# Mutating a minibinder against a single-stranded DNA-binding protein

The target is a single-stranded DNA-binding protein from Mucilaginibacter. The site lies mostly on its beta strands, which offer a binder both side chains and backbone groups.

Target sequence: MEITGRLVADATVRAVNAEKNVTGFRVAVNRRYRSQGEQKEETAYIDCTYWRGDKIAPFLTKGMLVQLSGFMTAEPWVNRDGEPMASLRFRTDEINMLTPSAKKADKKAAQAGDKKGVLKPSEQFN

Starting design, a helical minibinder of 64 residues: MSEFEREFEEFMREFREKLRAFLPPRPDRREEAERLFEQVKKQFYIAFGAGNLEFYLEVWRRLL

Folding the sequences together gives this model.
């Protein structure tokens, strides 16, 4: 099962036990379809987990487009007001990053640009 | 039969069982349960929108 979507925030890592970490992130998936001749758009938010390591987590940054393979479930829960809710969850087996990592790419570009920006205001024109 | 249809049916069956156990049947909560069921179904279709969403929505609407 495969989904494609964009990260709504940077991924996080948390310990499950002494030997296992999980990388967690949320993706937004857009649907485009026609209804009565009009193009419409709707969004699903999916809570993803990745159990095969945490080295990728710093590269999973807000706005990144990813293709994920794995397994989807839905989980009911109750909010603090006693109202029933449901969340989509995706257990991720493979992650394919379709856009460059903003944190690594931006970090390198920002360091170079900061040095050039201090010396020249030319970055504001590009 | 597509694996997509099999996965969808399994997904919805599992969620129905979880929801029934989590939110026992009560007349005053029936509309809430139905709303969640339809929302989850719709979100599943959105999540699989890469090239097959229109086909799946069309099939689903005709079966309902």
């Amino acid at each position: 099962m495969e989904i494609t979507g964009r990260l709504v925030a940077d991924a996080t890592v948390r310990a499950v036990n002494a030997e296992k970490n999980v990388t967690g992130f949320r993706v937004a998936v857009n649907r485009r379809y026609r209804s009565q001749g009009e193009q419409k758009e709707e969004t699903a938010y999916i809570d993803c987990t990745y159990w095969r390591g945490d080295k990728i987590a710093p590269f999973l940054t807000k706005g990144m487009l990813v293709q994920l393979s794995g397994f989807m479930t839905a989980e009911p829960w109750v909010n603090r007001d006693g109202e029933p809710m449901a969340s989509l969850r995706f257990r991720t087996d493979e992650i394919n990053m379709l856009t460059p990592s903003a944190k690594k790419a931006d970090k390198k570009a920002a360091q170079a640009g900061d040095k050039k920006g201090v010396l020249k205001p030319s970055e504001q024109f590009n | 039969m597509s694996e997509f249809e099999r996965e969808f049916e399994e997904f919805m069956r599992e969620f129905r069982e979880k929801l029934r156990a989590f939110l026992p049947p009560r007349p005053d909560r029936r509309e809430e349960a139905e709303r969640l069921f339809e929302q989850v179904k719709k979100q599943f279709y959105i999540a699989f929108g890469a090239g097959n969403l229109e086909f799946y929505l069309e099939v689903w609407r005709r079966l309902l």

All structures and binding effects here are model predictions, and experiments might show something different. Each variant is made from, and compared with, the baseline, meaning the best design so far.

## Y45L

What happens when Tyr45, in the binder's second helix, becomes leucine? Predicted binding is much stronger, and Y45L enters the baseline. Neither side chain touches the target steadily, and binder Phe11 and Gln43 lose contact with target Leu88 and Ala44, respectively. The contacts do not explain this gain.

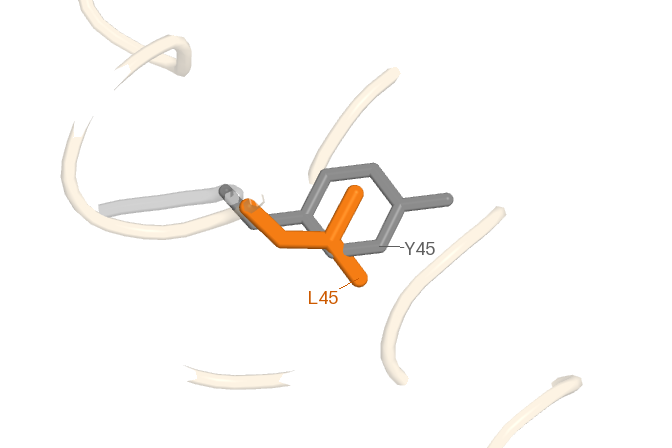
Y45L, with the old side chain gray and the new one orange; target residues, blue in close-ups, are too distant to appear. Only one of the repeated predictions is pictured each time, with dashes for its possible hydrogen bonds; only those that persist from model to model count as bonds in the text.

## E32V and F48Q

What about E32V with F48Q, both in the second helix? This variant is predicted to bind more tightly and becomes the baseline. Binder Val32 rests against target Pro84, as the glutamate did. Binder Gln48 keeps the contact with target Met1 and adds a hydrogen bond to the backbone of target Glu2, which a phenyl ring cannot make. Either that bond or a more hydrophobic partner for the proline could account for the gain.

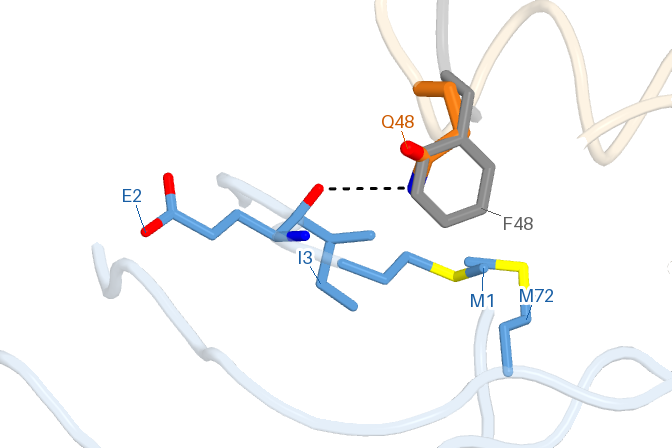
F48Q with target Met1, Glu2, Ile3 and Met72.

## F15E and G51N

How does the binder take F15E in its first helix and G51N in a loop? The pair is predicted to be very harmful, and the binder can no longer be placed reliably on the target. Binder Phe15 lay against target Ala74 and Ala86, whereas Gly51 had no steady partner. A charge on that nonpolar patch is the likelier cause, though losing glycine could also strain the loop.

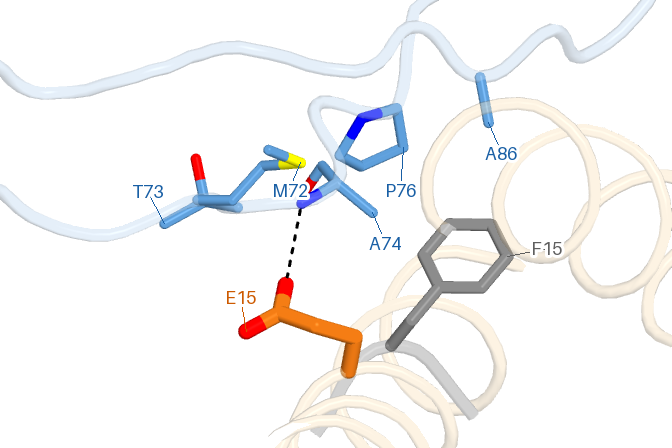
F15E with target Ala74, Pro76, Ala86 and their neighbors.

## E34N

Does E34N, in the second helix, make a difference? It is predicted to be harmless but no help, so the baseline stays. Neither side chain has a lasting target contact. Binder Ala47 parts from target Met72 at no apparent cost.

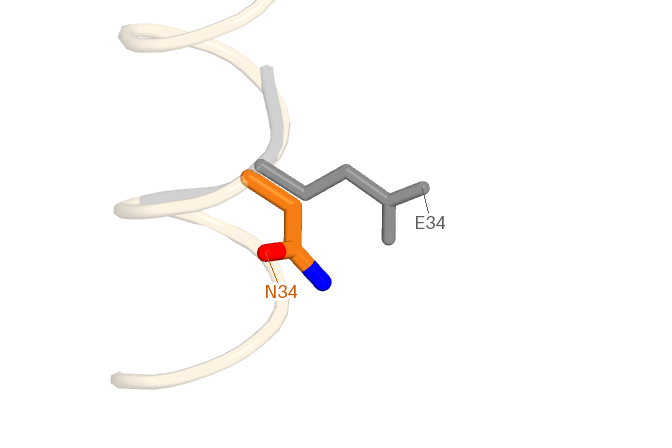
E34N, with no target residue near enough to draw.

## F15L

Can leucine stand in for binder Phe15? F15L is predicted to weaken binding. The ring covered target Ala74 and Ala86, while leucine only grazes Ala74. Nearby contacts shift too, with binder Val40 moving from target Ala74 to Ala86. Being hydrophobic seems insufficient here: the position probably needs a ring's reach to meet such short side chains.

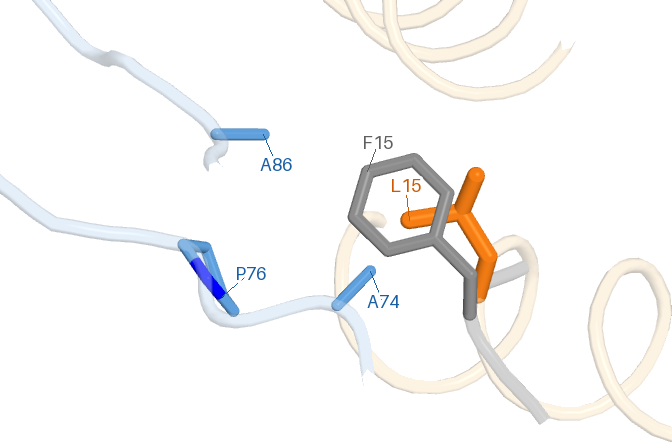
F15L with target Ala74, Pro76 and Ala86.

## L45E

What if binder Leu45 becomes glutamate? L45E gives a poorer predicted binder. The glutamate brushes target Arg31 without forming a salt bridge, and binder Arg26 and Lys42 lose their packing against target Pro84 and Glu42, respectively. An opposite charge nearby does not guarantee a useful pairing.

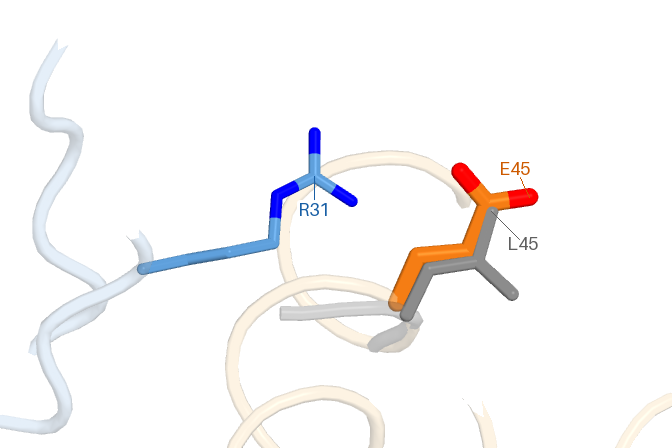
L45E with target Arg31.

## Q43W and A47L

How do two larger side chains in the second helix, Q43W and A47L, fare? Predicted binding is weaker. Binder Trp43 keeps target Leu88 and adds Ala44 and Ala86, while binder Leu47 keeps target Ile46 and Met72 and adds Val29 and Ala44. However, binder Lys42 loses its salt bridge to target Glu42, and binder Gln48 its hydrogen bond to target Glu2. The extra bulk may push these polar partners apart.

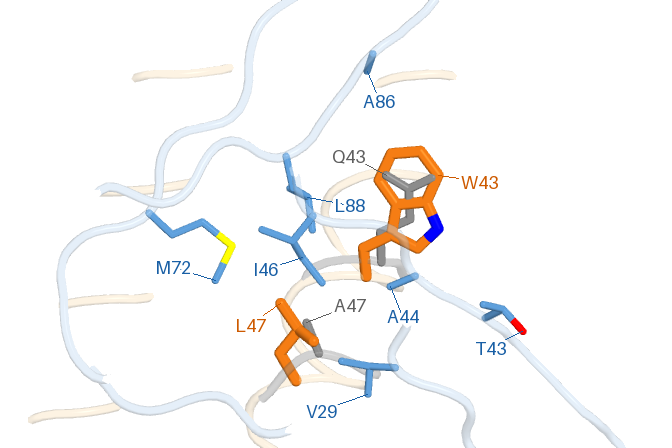
Q43W and A47L with target residues including Val29, Ala44, Met72 and Leu88.

## F22I and L53W

What follows from F22I in the first helix and L53W in the third? The variant is predicted to bind more weakly. Binder Phe22 spanned target Pro76, Trp77 and Val78, and isoleucine misses Val78. Binder Trp53 meets target Tyr33, as leucine did. New contacts form elsewhere, but binder Lys18 and Gln48 lose their hydrogen bonds to the target backbone, which may outweigh them.

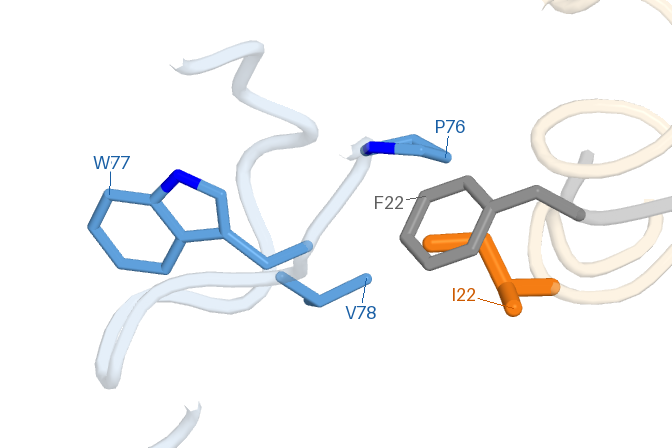
F22I with target Pro76, Trp77 and Val78.

## E14K and R26A

Does it matter if E14K reverses a charge in the first helix while R26A removes one from a loop? Predicted binding is about the same, and neither mutation is kept. Binder position 14 only skims target Phe71 with either charge. Alanine gives up the contact of binder Arg26 with target Pro84, which therefore looks dispensable.

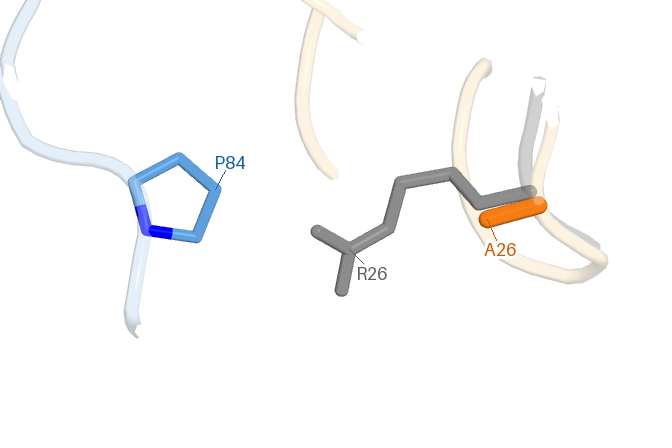
R26A with target Pro84.

## F22L and A50E

Suppose F22L comes with the loop mutation A50E: what then? Together they are predicted to be harmful. Binder Leu22 still reaches target Pro76, Trp77 and Val78, and binder Glu50 lightly touches target Arg31, where alanine had no steady contact. As in the F22I variant, binder Lys18 and Gln48 lose their bonds to the target backbone. The ring at position 22 may help seat the binder, though neither variant isolates it.

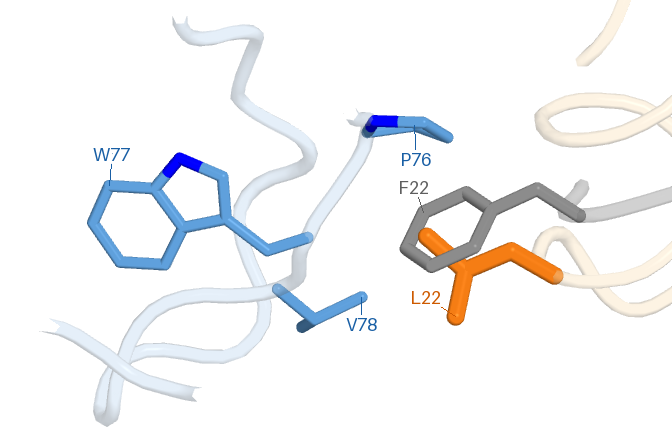
F22L with target Pro76, Trp77 and Val78.

## F15W and Q48L

Where do F15W and Q48L leave the binder? The pair is predicted to be harmless, with no real gain, so the baseline stands. Binder Trp15 retains target Ala74 and Ala86 and adds Glu75 and Pro76, consistent with a preference for rings here. Binder Leu48 keeps target Met1 and trades the hydrogen bond for nonpolar contact with target Ile3 and Met72. Both mutations may be neutral, or their effects may cancel.

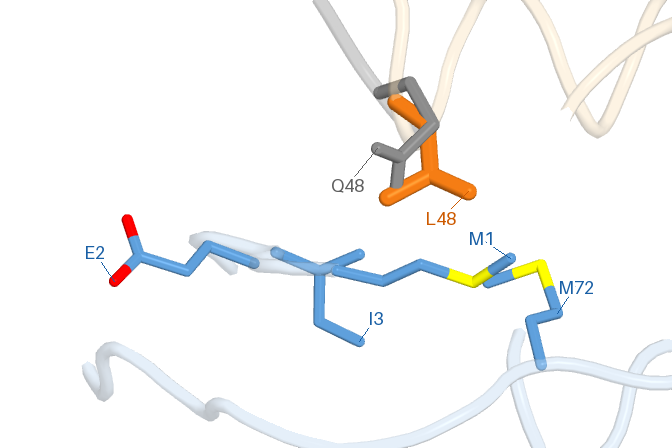
Q48L with target Met1, Glu2, Ile3 and Met72.

## F22L and L36A

And if F22L is paired with L36A in the second helix? Predicted binding is far weaker, with no trustworthy arrangement of the complex. In the baseline, binder Leu36 lies on target Pro84 and Met85, and binder Phe22 on target Pro76 through Val78. Shrinking both probably removes too much hydrophobic support from this end of the site.

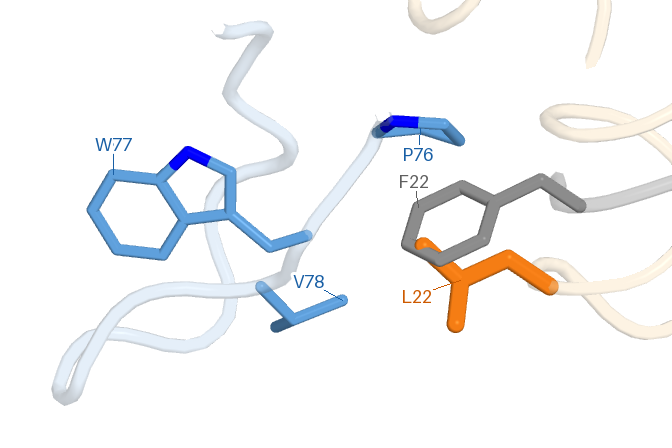
F22L beside target Pro76, Trp77 and Val78.

## F11W and Q48M

What is the effect of F11W, in the first helix, alongside Q48M? The result is a much poorer predicted binder. Binder Trp11 keeps target Met72, Thr73, Ala74 and Leu88, even adding a hydrogen bond to the Met72 backbone. Binder Met48 touches target Met1 and Met72 but lacks the bond to Glu2. The Q48L variant lost that bond without net harm, so the larger ring may fit badly, although the contacts do not explain so large a drop.

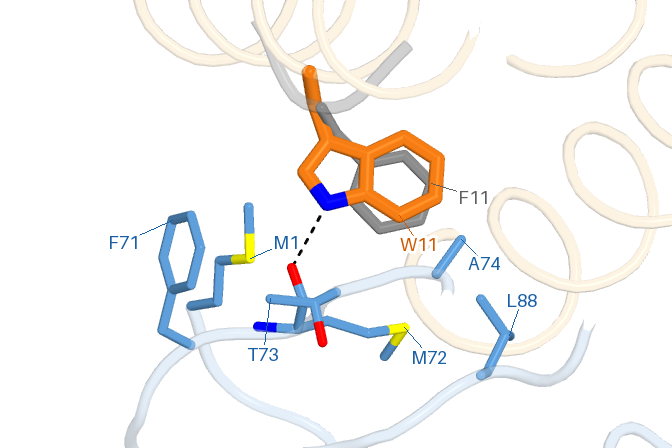
F11W with target residues including Met72, Thr73, Ala74 and Leu88.

## A50P and L64Q

What do A50P in the loop and L64Q at the chain's end bring? They are predicted to strengthen binding, and both join the baseline. Unlike alanine, binder Pro50 hydrogen-bonds through its backbone to target Arg31, and binder Arg35 gains a salt bridge with target Glu83, although binder Ala47 loses its contacts. Proline's rigidity may hold the loop in a suitable shape. Position 64 has no steady target contact before or after, but could contribute indirectly.

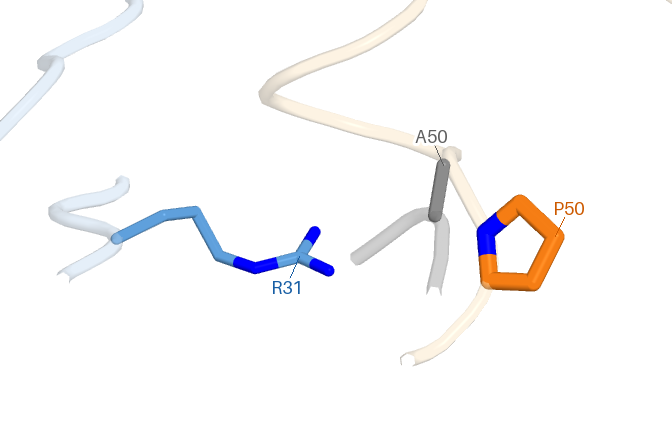
A50P with target Arg31.

## F11L and L57D

How does F11L fare with L57D in the third helix? This variant is predicted to bind more weakly. Binder Leu11 holds target Thr73 and Ala74 but loses Met72 and Leu88. Binder position 57 leaves target Tyr33 for Arg34, without a salt bridge. Both mutations give up hydrophobic contact, so either could be responsible.

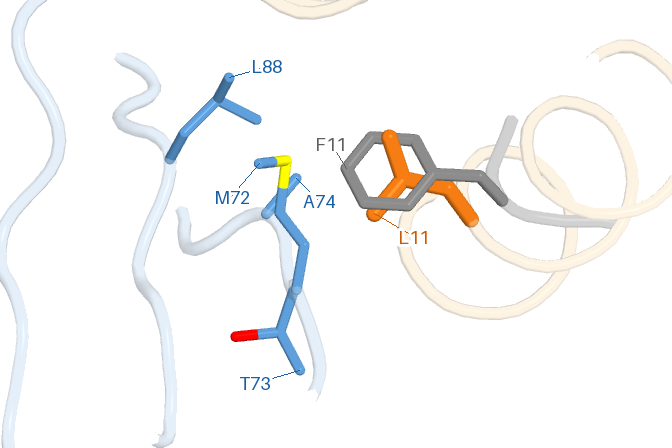
F11L with target Met72, Thr73, Ala74 and Leu88.

## F11L and P25D

What if F11L comes with the loop mutation P25D instead? Predicted binding is again weaker than the baseline's. Binder position 25 has no steady target partner as either residue, while Leu11 once more misses target Met72 and Leu88. The repeated loss points toward F11L, though it is never tested alone.

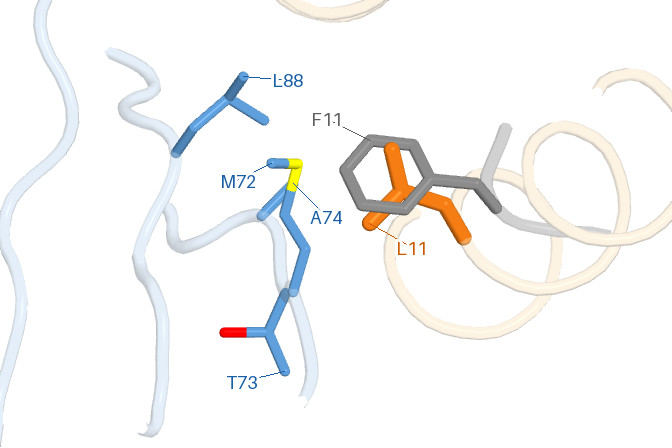
F11L beside target Met72, Thr73, Ala74 and Leu88.

## What the target wants from a binder

The best design carries Y45L, E32V, F48Q, A50P and L64Q, and is predicted to bind much more tightly than the starting design.

Final sequence: MSEFEREFEEFMREFREKLRAFLPPRPDRREVAERLFEQVKKQFLIAQGPGNLEFYLEVWRRLQ

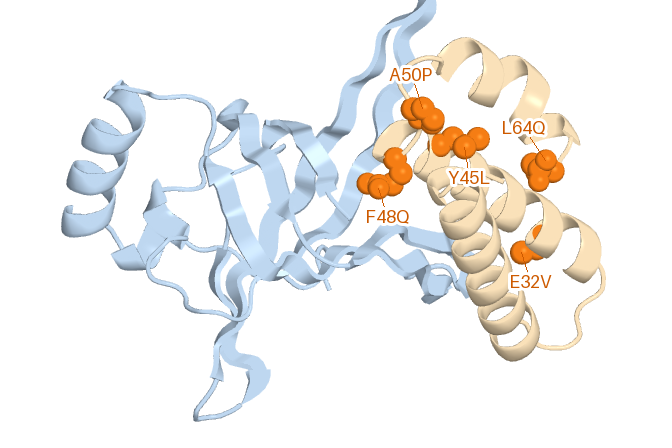
The final complex, with the target pale blue, the binder pale orange and side chains that differ from the start as orange spheres.

The predictions favor an aromatic face on the binder's first helix: Phe11 on target Met72 through Ala74 and Leu88, Phe15 on target Ala74 and Ala86, and Phe22 on target Pro76 through Val78. In the second helix, they favor Val32 and Leu36 around target Pro84, and leucine at position 45 for reasons the contacts leave open.

Polar contacts surround this core. Binder Lys18, Gln39, Gln43 and Gln48 hydrogen-bond to the target backbone, while binder Lys18, Arg35 and Lys42 pair with target Glu75, Glu83 and Glu42. The binder's Pro50 loop offers its backbone to target Arg31, and the third helix covers target Tyr33.

The predictions disfavor leucine at binder position 15 and glutamate or tyrosine at 45. On the evidence of paired mutations, they also argue against a charge at 15, resizing Phe11, shrinking Phe22 or Leu36, and adding bulk at 43 and 47 at the expense of polar contacts.